# Mutating a nanobody against a DUF1327 protein

The target is a DUF1327 domain-containing protein from Enterobacteriaceae: MNLQALKQALKPKLNETKIDGFTVYIHRPSIKDASNCTTLEAVLVYCVKDENGKPIFALEDDNDLINVSEIDQVLANEIYIKVLALISTEDEVDSTEKK

The starting binder is a nanobody (VHH): EVQLVESGGGLVQPGGSLRLSCAASGRSIIGLILAWYRQAPGKGRELVAGINGFGLTNYADSVKGRFTISRDNAKNTLYLQMNSLRPEDTAVYYCAAVEPGSKSVDELTEEDYAYWGQGTLVTVSS

Predicted structure:
Amino acid sequence: MNLQALKQALKPKLNETKIDGFTVYIHRPSIKDASNCTTLEAVLVYCVKDENGKPIFALEDDNDLINVSEIDQVLANEIYIKVLALISTEDEVDSTEKK
Amino acid sequence: EVQLVESGGGLVQPGGSLRLSCAASGRSIIGLILAWYRQAPGKGRELVAGINGFGLTNYADSVKGRFTISRDNAKNTLYLQMNSLRPEDTAVYYCAAVEPGSKSVDELTEEDYAYWGQGTLVTVSS
Repeated sequence: MNLQALKQALKPKLNETKIDGFTVYIHRPSIKDASNCTTLEAVLVYCVKDENGKPIFALEDDNDLINVSEIDQVLANEIYIKVLALISTEDEVDSTEKK
Repeated sequence: EVQLVESGGGLVQPGGSLRLSCAASGRSIIGLILAWYRQAPGKGRELVAGINGFGLTNYADSVKGRFTISRDNAKNTLYLQMNSLRPEDTAVYYCAAVEPGSKSVDELTEEDYAYWGQGTLVTVSS
């Protein structure tokens, strides 16, 4: 079994989308990141990437990343809704039981 | 702008069950944080349960294990399954909604919710 190929196949898939004419890449959170995706801001930080798979947003000021708290609320919500659409494609979203 | 209409309230015996529905219209509930609040006669409105767009839930301690919040984005509807009902569950139950932001569902307070239904009465008579 080729574990490296399987590892790549199991990573969250990047999905190209456009926000206000700019291209970004959205994806479902990894298992590691899913527990952190409790707010809109966290979802943008963890689930939105550039073309190289690198983060675009940060929760605080950063030299290389956009502070998510400073972006337009309407555009932020648009990105957030697109990420949620990746999660609930075929099944209805029910309450998630915490264990 | 979203309009919320609750239904499913009524008279039920202690130990019984009811399922409340909150039908949304005007826009999709996808991404919204949704909640059930209740107000007993002569008391303030209190949280019953909340659910975010990812399905993360929180419950008031008084209803844990008895009530289940759920959402059906395809039907644009929020639900509350109420089991093992008690006389102290008697109240008007309200559906509420708000846009997501920097607060998790368990950090929200009544003042944070922007959209409210008219309420549905649940009476649990001994």

Residues are numbered sequentially along each chain, without an antibody numbering scheme. The site on the target includes a loop carrying T38 and T39, the helical residues L40, E41 and V43, and a largely hydrophobic helical surface formed by Y80, I81, L84 and I87. The nanobody approaches it mainly through two of its binding loops, CDR2 and CDR3.

Every structure and binding effect described here is a computed prediction, not a measurement. Each candidate is built from, and compared with, the best design so far, called the reference.

## 1. G55W

Binder G55, in CDR2, only grazes target S95 and T96. Its mutation to tryptophan is computed to be unfavorable. The complex cannot be modelled reliably, so the cause is uncertain, though the bulky, rigid indole may be hard to accommodate.

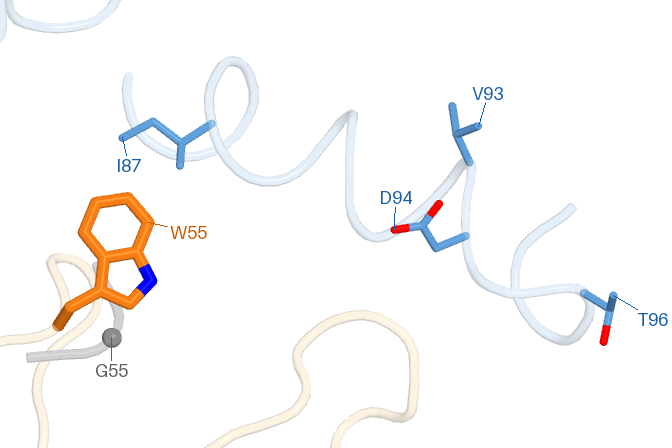
G55W near target I87, V93, D94 and T96, with the old side chain in gray, the new one in orange and target residues in blue. Only one of the repeated predictions is pictured each time, with dashes for its possible hydrogen bonds; some don't hold up in repeat predictions, and the text doesn't count them.

## 2. P100V, G101W and S102Y

In CDR3, P100 rests against target L40 and Y80, G101 forms a main-chain hydrogen bond with target L40, and S102 brushes target T39 and E41. The triple mutation is computed to be unfavorable. No dependable binding geometry emerges. Two new aromatic rings may crowd the loop, but the individual effects cannot be separated.

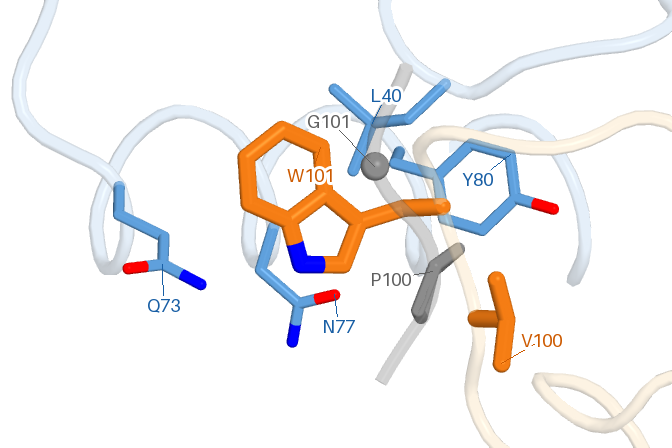
G101W and P100V with target L40, Q73, N77 and Y80.

## 3. N52F

N52 in CDR2 makes marginal contact with target T38. Phenylalanine here is computed to be roughly neutral and is not kept. Its ring meets target T38, T39 and Y80, but the binder shifts, and its F54 exchanges contact with target Y80 for P29 and C37. The rearrangement may offset the added packing.

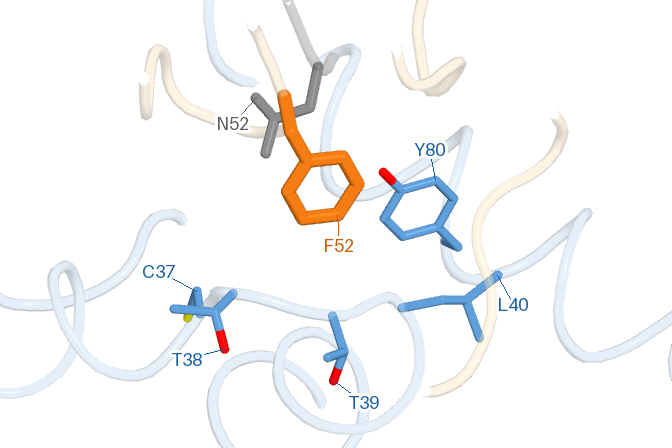
N52F with target C37, T38, T39, L40 and Y80.

## 4. F54M

F54 in CDR2 lies against target V43, Y80, L84 and I87. Methionine is computed to be favorable, and this candidate becomes the reference. M54 retains these contacts except the one with Y80. A flexible hydrophobic chain may fit this patch more easily than a rigid ring.

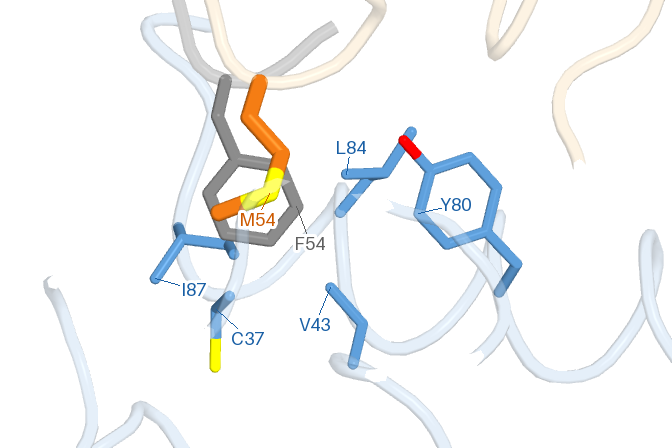
F54M with target C37, V43, Y80, L84 and I87.

## 5. L56Y, G101T and S104P

L56 in CDR2 contacts target T38. In CDR3, G101 now bonds to the backbone of target L40 and E41, while S104 skims target T38 and T39. Together the mutations are computed to be strongly unfavorable, and the binder cannot be placed with confidence. Threonine and proline both restrict backbone geometry and may distort CDR3, although the tyrosine could also contribute.

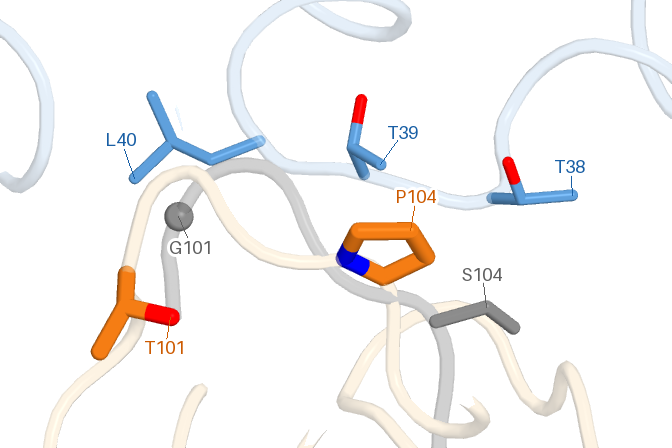
G101T and S104P with target T38, T39 and L40.

## 6. G53Y

G53 in CDR2 sits just within reach of target Y80 and L84. This mutation is computed to be strongly unfavorable and gives no reliable complex. The glycine probably allows a close approach that leaves no room for a ring.

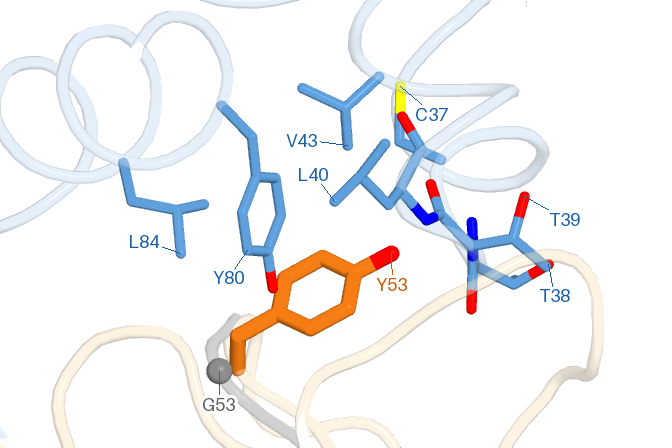
G53Y with target residues including T38, L40, Y80 and L84.

## 7. L32Y

L32 in CDR1 has no persistent contact with the target. Tyrosine in its place is computed to be unfavorable. Y32 makes no lasting contact either, yet binder G101 loses its backbone bond to target E41. The effect is presumably indirect, perhaps through the way CDR1 supports CDR3.

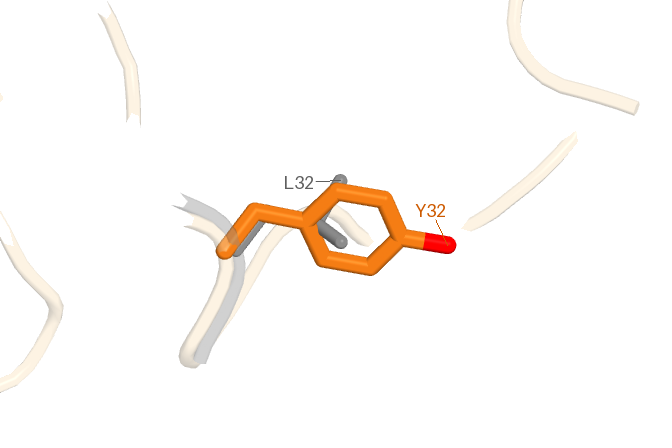
L32Y, with no target residue close enough to be drawn.

## 8. S102Q

In the reference, binder S102 rests against target E41. The change to glutamine is computed to be unfavorable. Q102 keeps that contact and adds a hydrogen bond to E41, but the backbone bond between binder G101 and E41 disappears. A bond from a long, mobile side chain may be poor compensation.

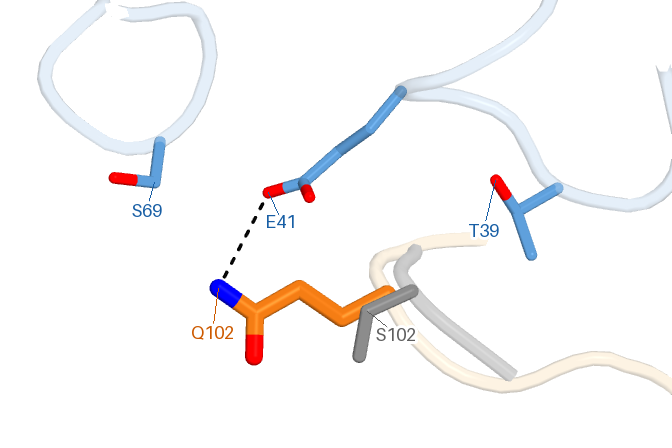
S102Q with target T39, E41 and S69.

## 9. S102N

The same serine beside target E41 now becomes asparagine. The result is computed to be about neutral, so serine stays. N102 still contacts E41, with a shift in the binder's position. The shorter amide seems easier to accommodate than glutamine.

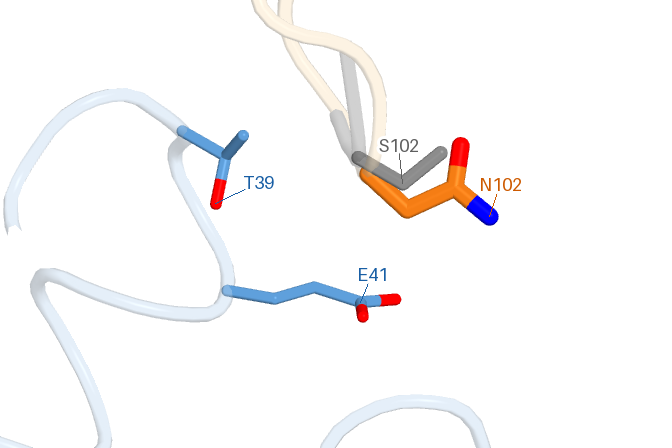
S102N with target T39 and E41.

## 10. G101T and K103L

Binder G101 bonds to the main chain of target L40 and E41, and nearby K103 lightly touches target T38 and T39. This pair is computed to be strongly unfavorable, with no trustworthy model of the complex. G101T also appears in candidate 5, which suggests that a branched side chain disturbs the backbone pairing, though neither candidate isolates it.

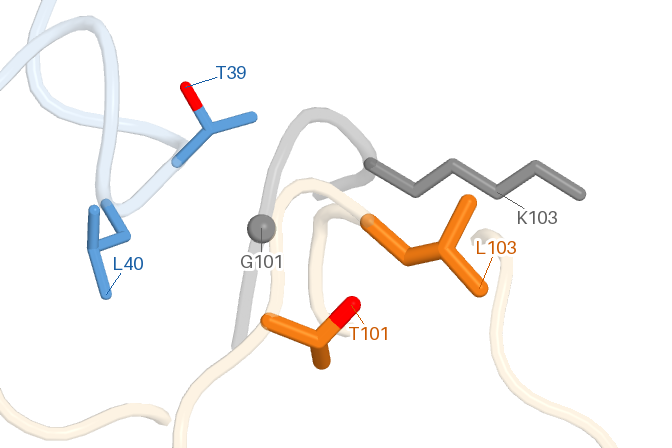
G101T and K103L with target T39 and L40.

## 11. N52S and G55R

In CDR2, N52 grazes target T38, and G55 has no consistent partner in this reference. The double mutation is computed to be favorable, and both changes are carried forward. Neither new residue contacts the target steadily, although binder S104 settles against target T38. The contacts do not clearly explain the gain or assign it to either mutation.

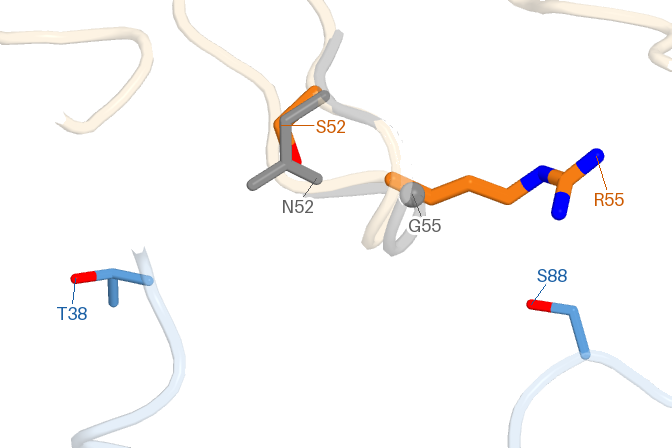
G55R and N52S with target T38 and S88.

## 12. I30L and S102Y

I30 in CDR1 contacts target I81, and binder S102 contacts target E41. The combination is computed to be strongly unfavorable. L30 reaches target L84 as well as I81, but Y102 only brushes target T39 and E41, and binder G101 loses its bond to E41. The lost contacts point toward the bulky tyrosine, without clearing the leucine.

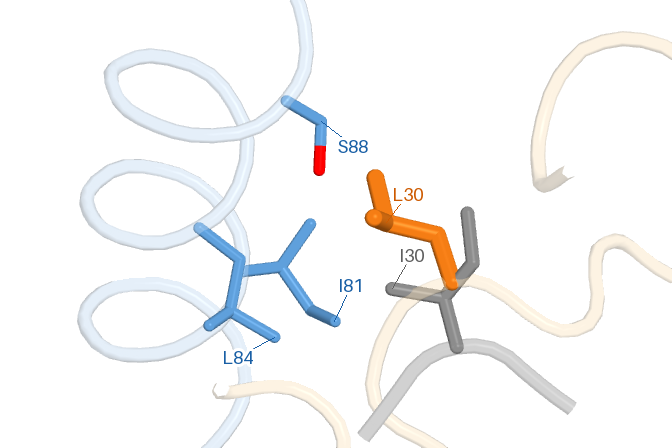
I30L with target I81, L84 and S88.

## 13. I30N and G101I

This candidate alters binder I30, which lies against target I81, and binder G101, the backbone partner of target L40 and E41. It is computed to be strongly unfavorable and yields no convincing bound arrangement. Either mutation could be responsible: asparagine brings a polar group to a hydrophobic surface, and isoleucine adds bulk where two backbones meet.

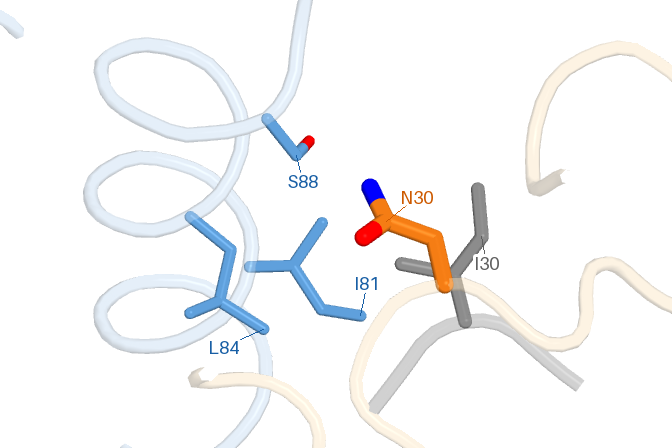
I30N with target I81, L84 and S88.

## 14. K103L

Binder K103, at the fringe of target T38 and T39, is now mutated alone. Leucine is computed to be essentially neutral and is not retained. L103 merely skims target T39. This tolerance suggests that G101T drives the loss in candidate 10, although the reference has since changed.

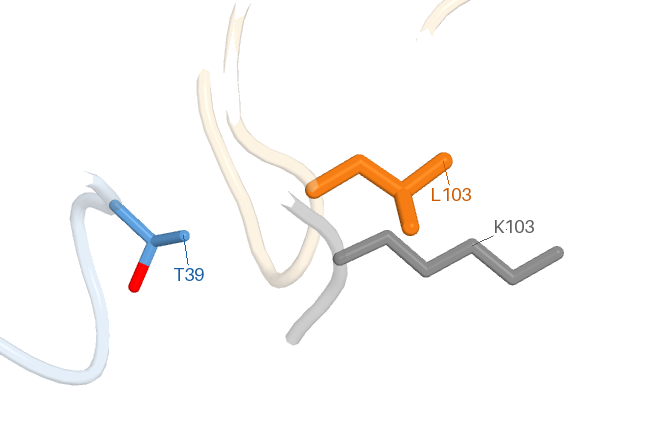
K103L with target T39.

## 15. I30F, L56Q and E110A

Binder I30 touches target I81, binder L56 touches target T38, and E110 in CDR3 has no regular target contact. The set is computed to be favorable, and all three mutations enter the reference. F30 spreads across target I81, L84 and A85. Q56 keeps the T38 contact and hydrogen-bonds to the backbone of target C37, while A110 has no steady partner. Broader hydrophobic coverage and the new bond are both plausible contributors, but neither is tested alone.

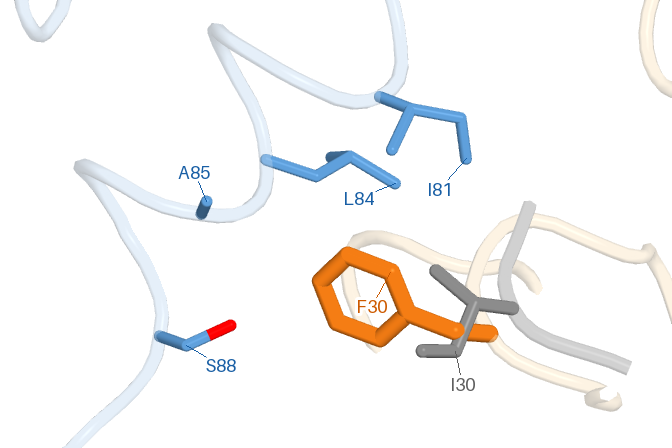
I30F with target I81, L84, A85 and S88.

## 16. P100L

P100 in CDR3 sits against target L40 and Y80. Leucine is computed to be favorable and joins the reference. L100 keeps both contacts and adds target T39.

The surrounding interface also adjusts. The backbone of binder G31 gains a hydrogen bond to target Y80, and binder M54 trades target L84 for C37. Binder S102 replaces its packing against target E41 with a hydrogen bond, while G101 loses its own bond to E41, which is evidently dispensable here. Leucine may both fill the site better and relax the loop.

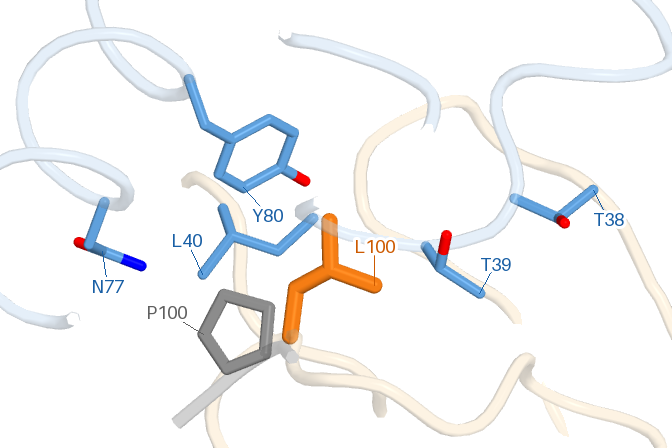
P100L with target T38, T39, L40, N77 and Y80.

## 17. S104M

S104 in CDR3 lies against target T38. Lengthening it to methionine is computed to be strongly unfavorable. With no reliable complex, the new contacts are unknown, but the space beside the target loop may admit only a small residue.

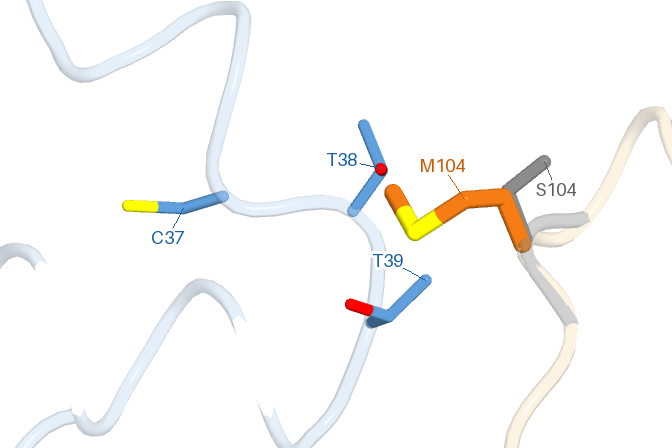
S104M laid onto the earlier design's pose, with target C37, T38 and T39.

## 18. G31F, R55S and L100Y

Binder G31 bonds through its backbone to target Y80, binder R55 by now forms a salt bridge with target E92, and binder L100 contacts target T39, L40 and Y80. Changing all three is computed to be strongly unfavorable and leaves the binder's placement unresolved. Crowding around Y80 and removal of the positive charge are both possible causes.

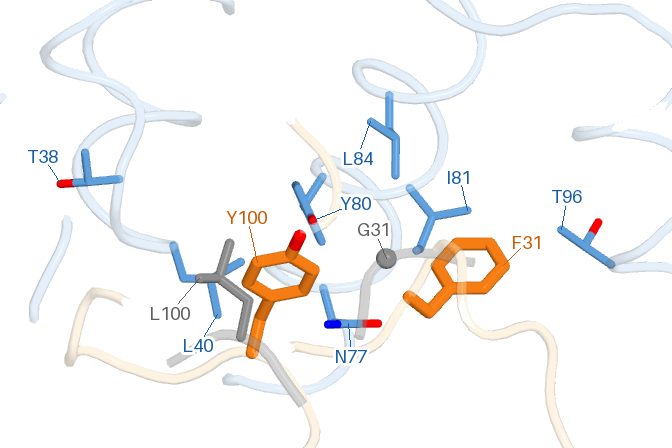
L100Y and G31F laid onto the earlier design's pose, with target residues including L40, N77, Y80, I81 and L84.

## The final design and what the target favors

Candidate 16 is the best overall and is computed to be far more favorable than the start. It carries I30F, N52S, F54M, G55R, L56Q, P100L and E110A, and its interface is predicted with confidence.

Final sequence: EVQLVESGGGLVQPGGSLRLSCAASGRSIFGLILAWYRQAPGKGRELVAGISGMRQTNYADSVKGRFTISRDNAKNTLYLQMNSLRPEDTAVYYCAAVELGSKSVDELTAEDYAYWGQGTLVTVSS

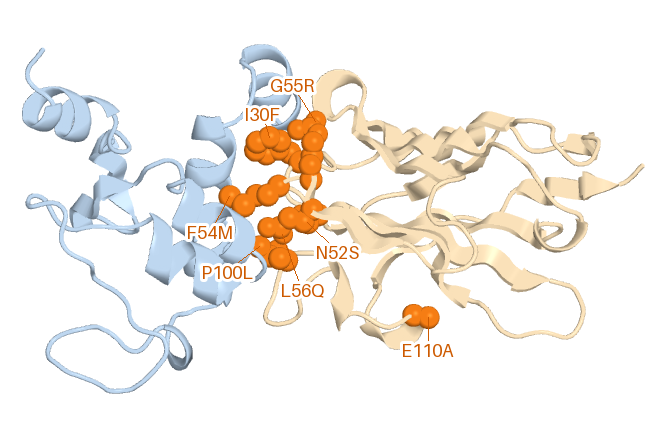
The final complex, with the target in pale blue, the binder in pale orange and side chains that differ from the start as orange spheres.

The predictions favor hydrophobic side chains at binder positions 30, 54 and 100. Aromatic F30 covers target I81, L84 and A85 and extends to S88, E92 and T96. Flexible M54 meets target C37 and I87, and aliphatic L100 lies against target T39, L40 and Y80. Single mutations support M54 and L100, whereas F30 is supported only as part of a group.

Polar contacts surround this core. The backbones of binder G31 and G101 bond to target Y80 and L40, respectively. Binder Q56 bonds to the backbone of target C37, and binder S102 to target E41. Target E92 pairs with the binder's positively charged R55 and its framework residue N73.

The predictions also favor small residues where the chains approach closely: glycine at binder positions 53 and 101, probably also at 31, and serine at 102 and 104. The evidence for 31 and 101 comes only from combined mutations. They disfavor bulky replacements at these positions, as well as tyrosine at 32 and tryptophan at 55.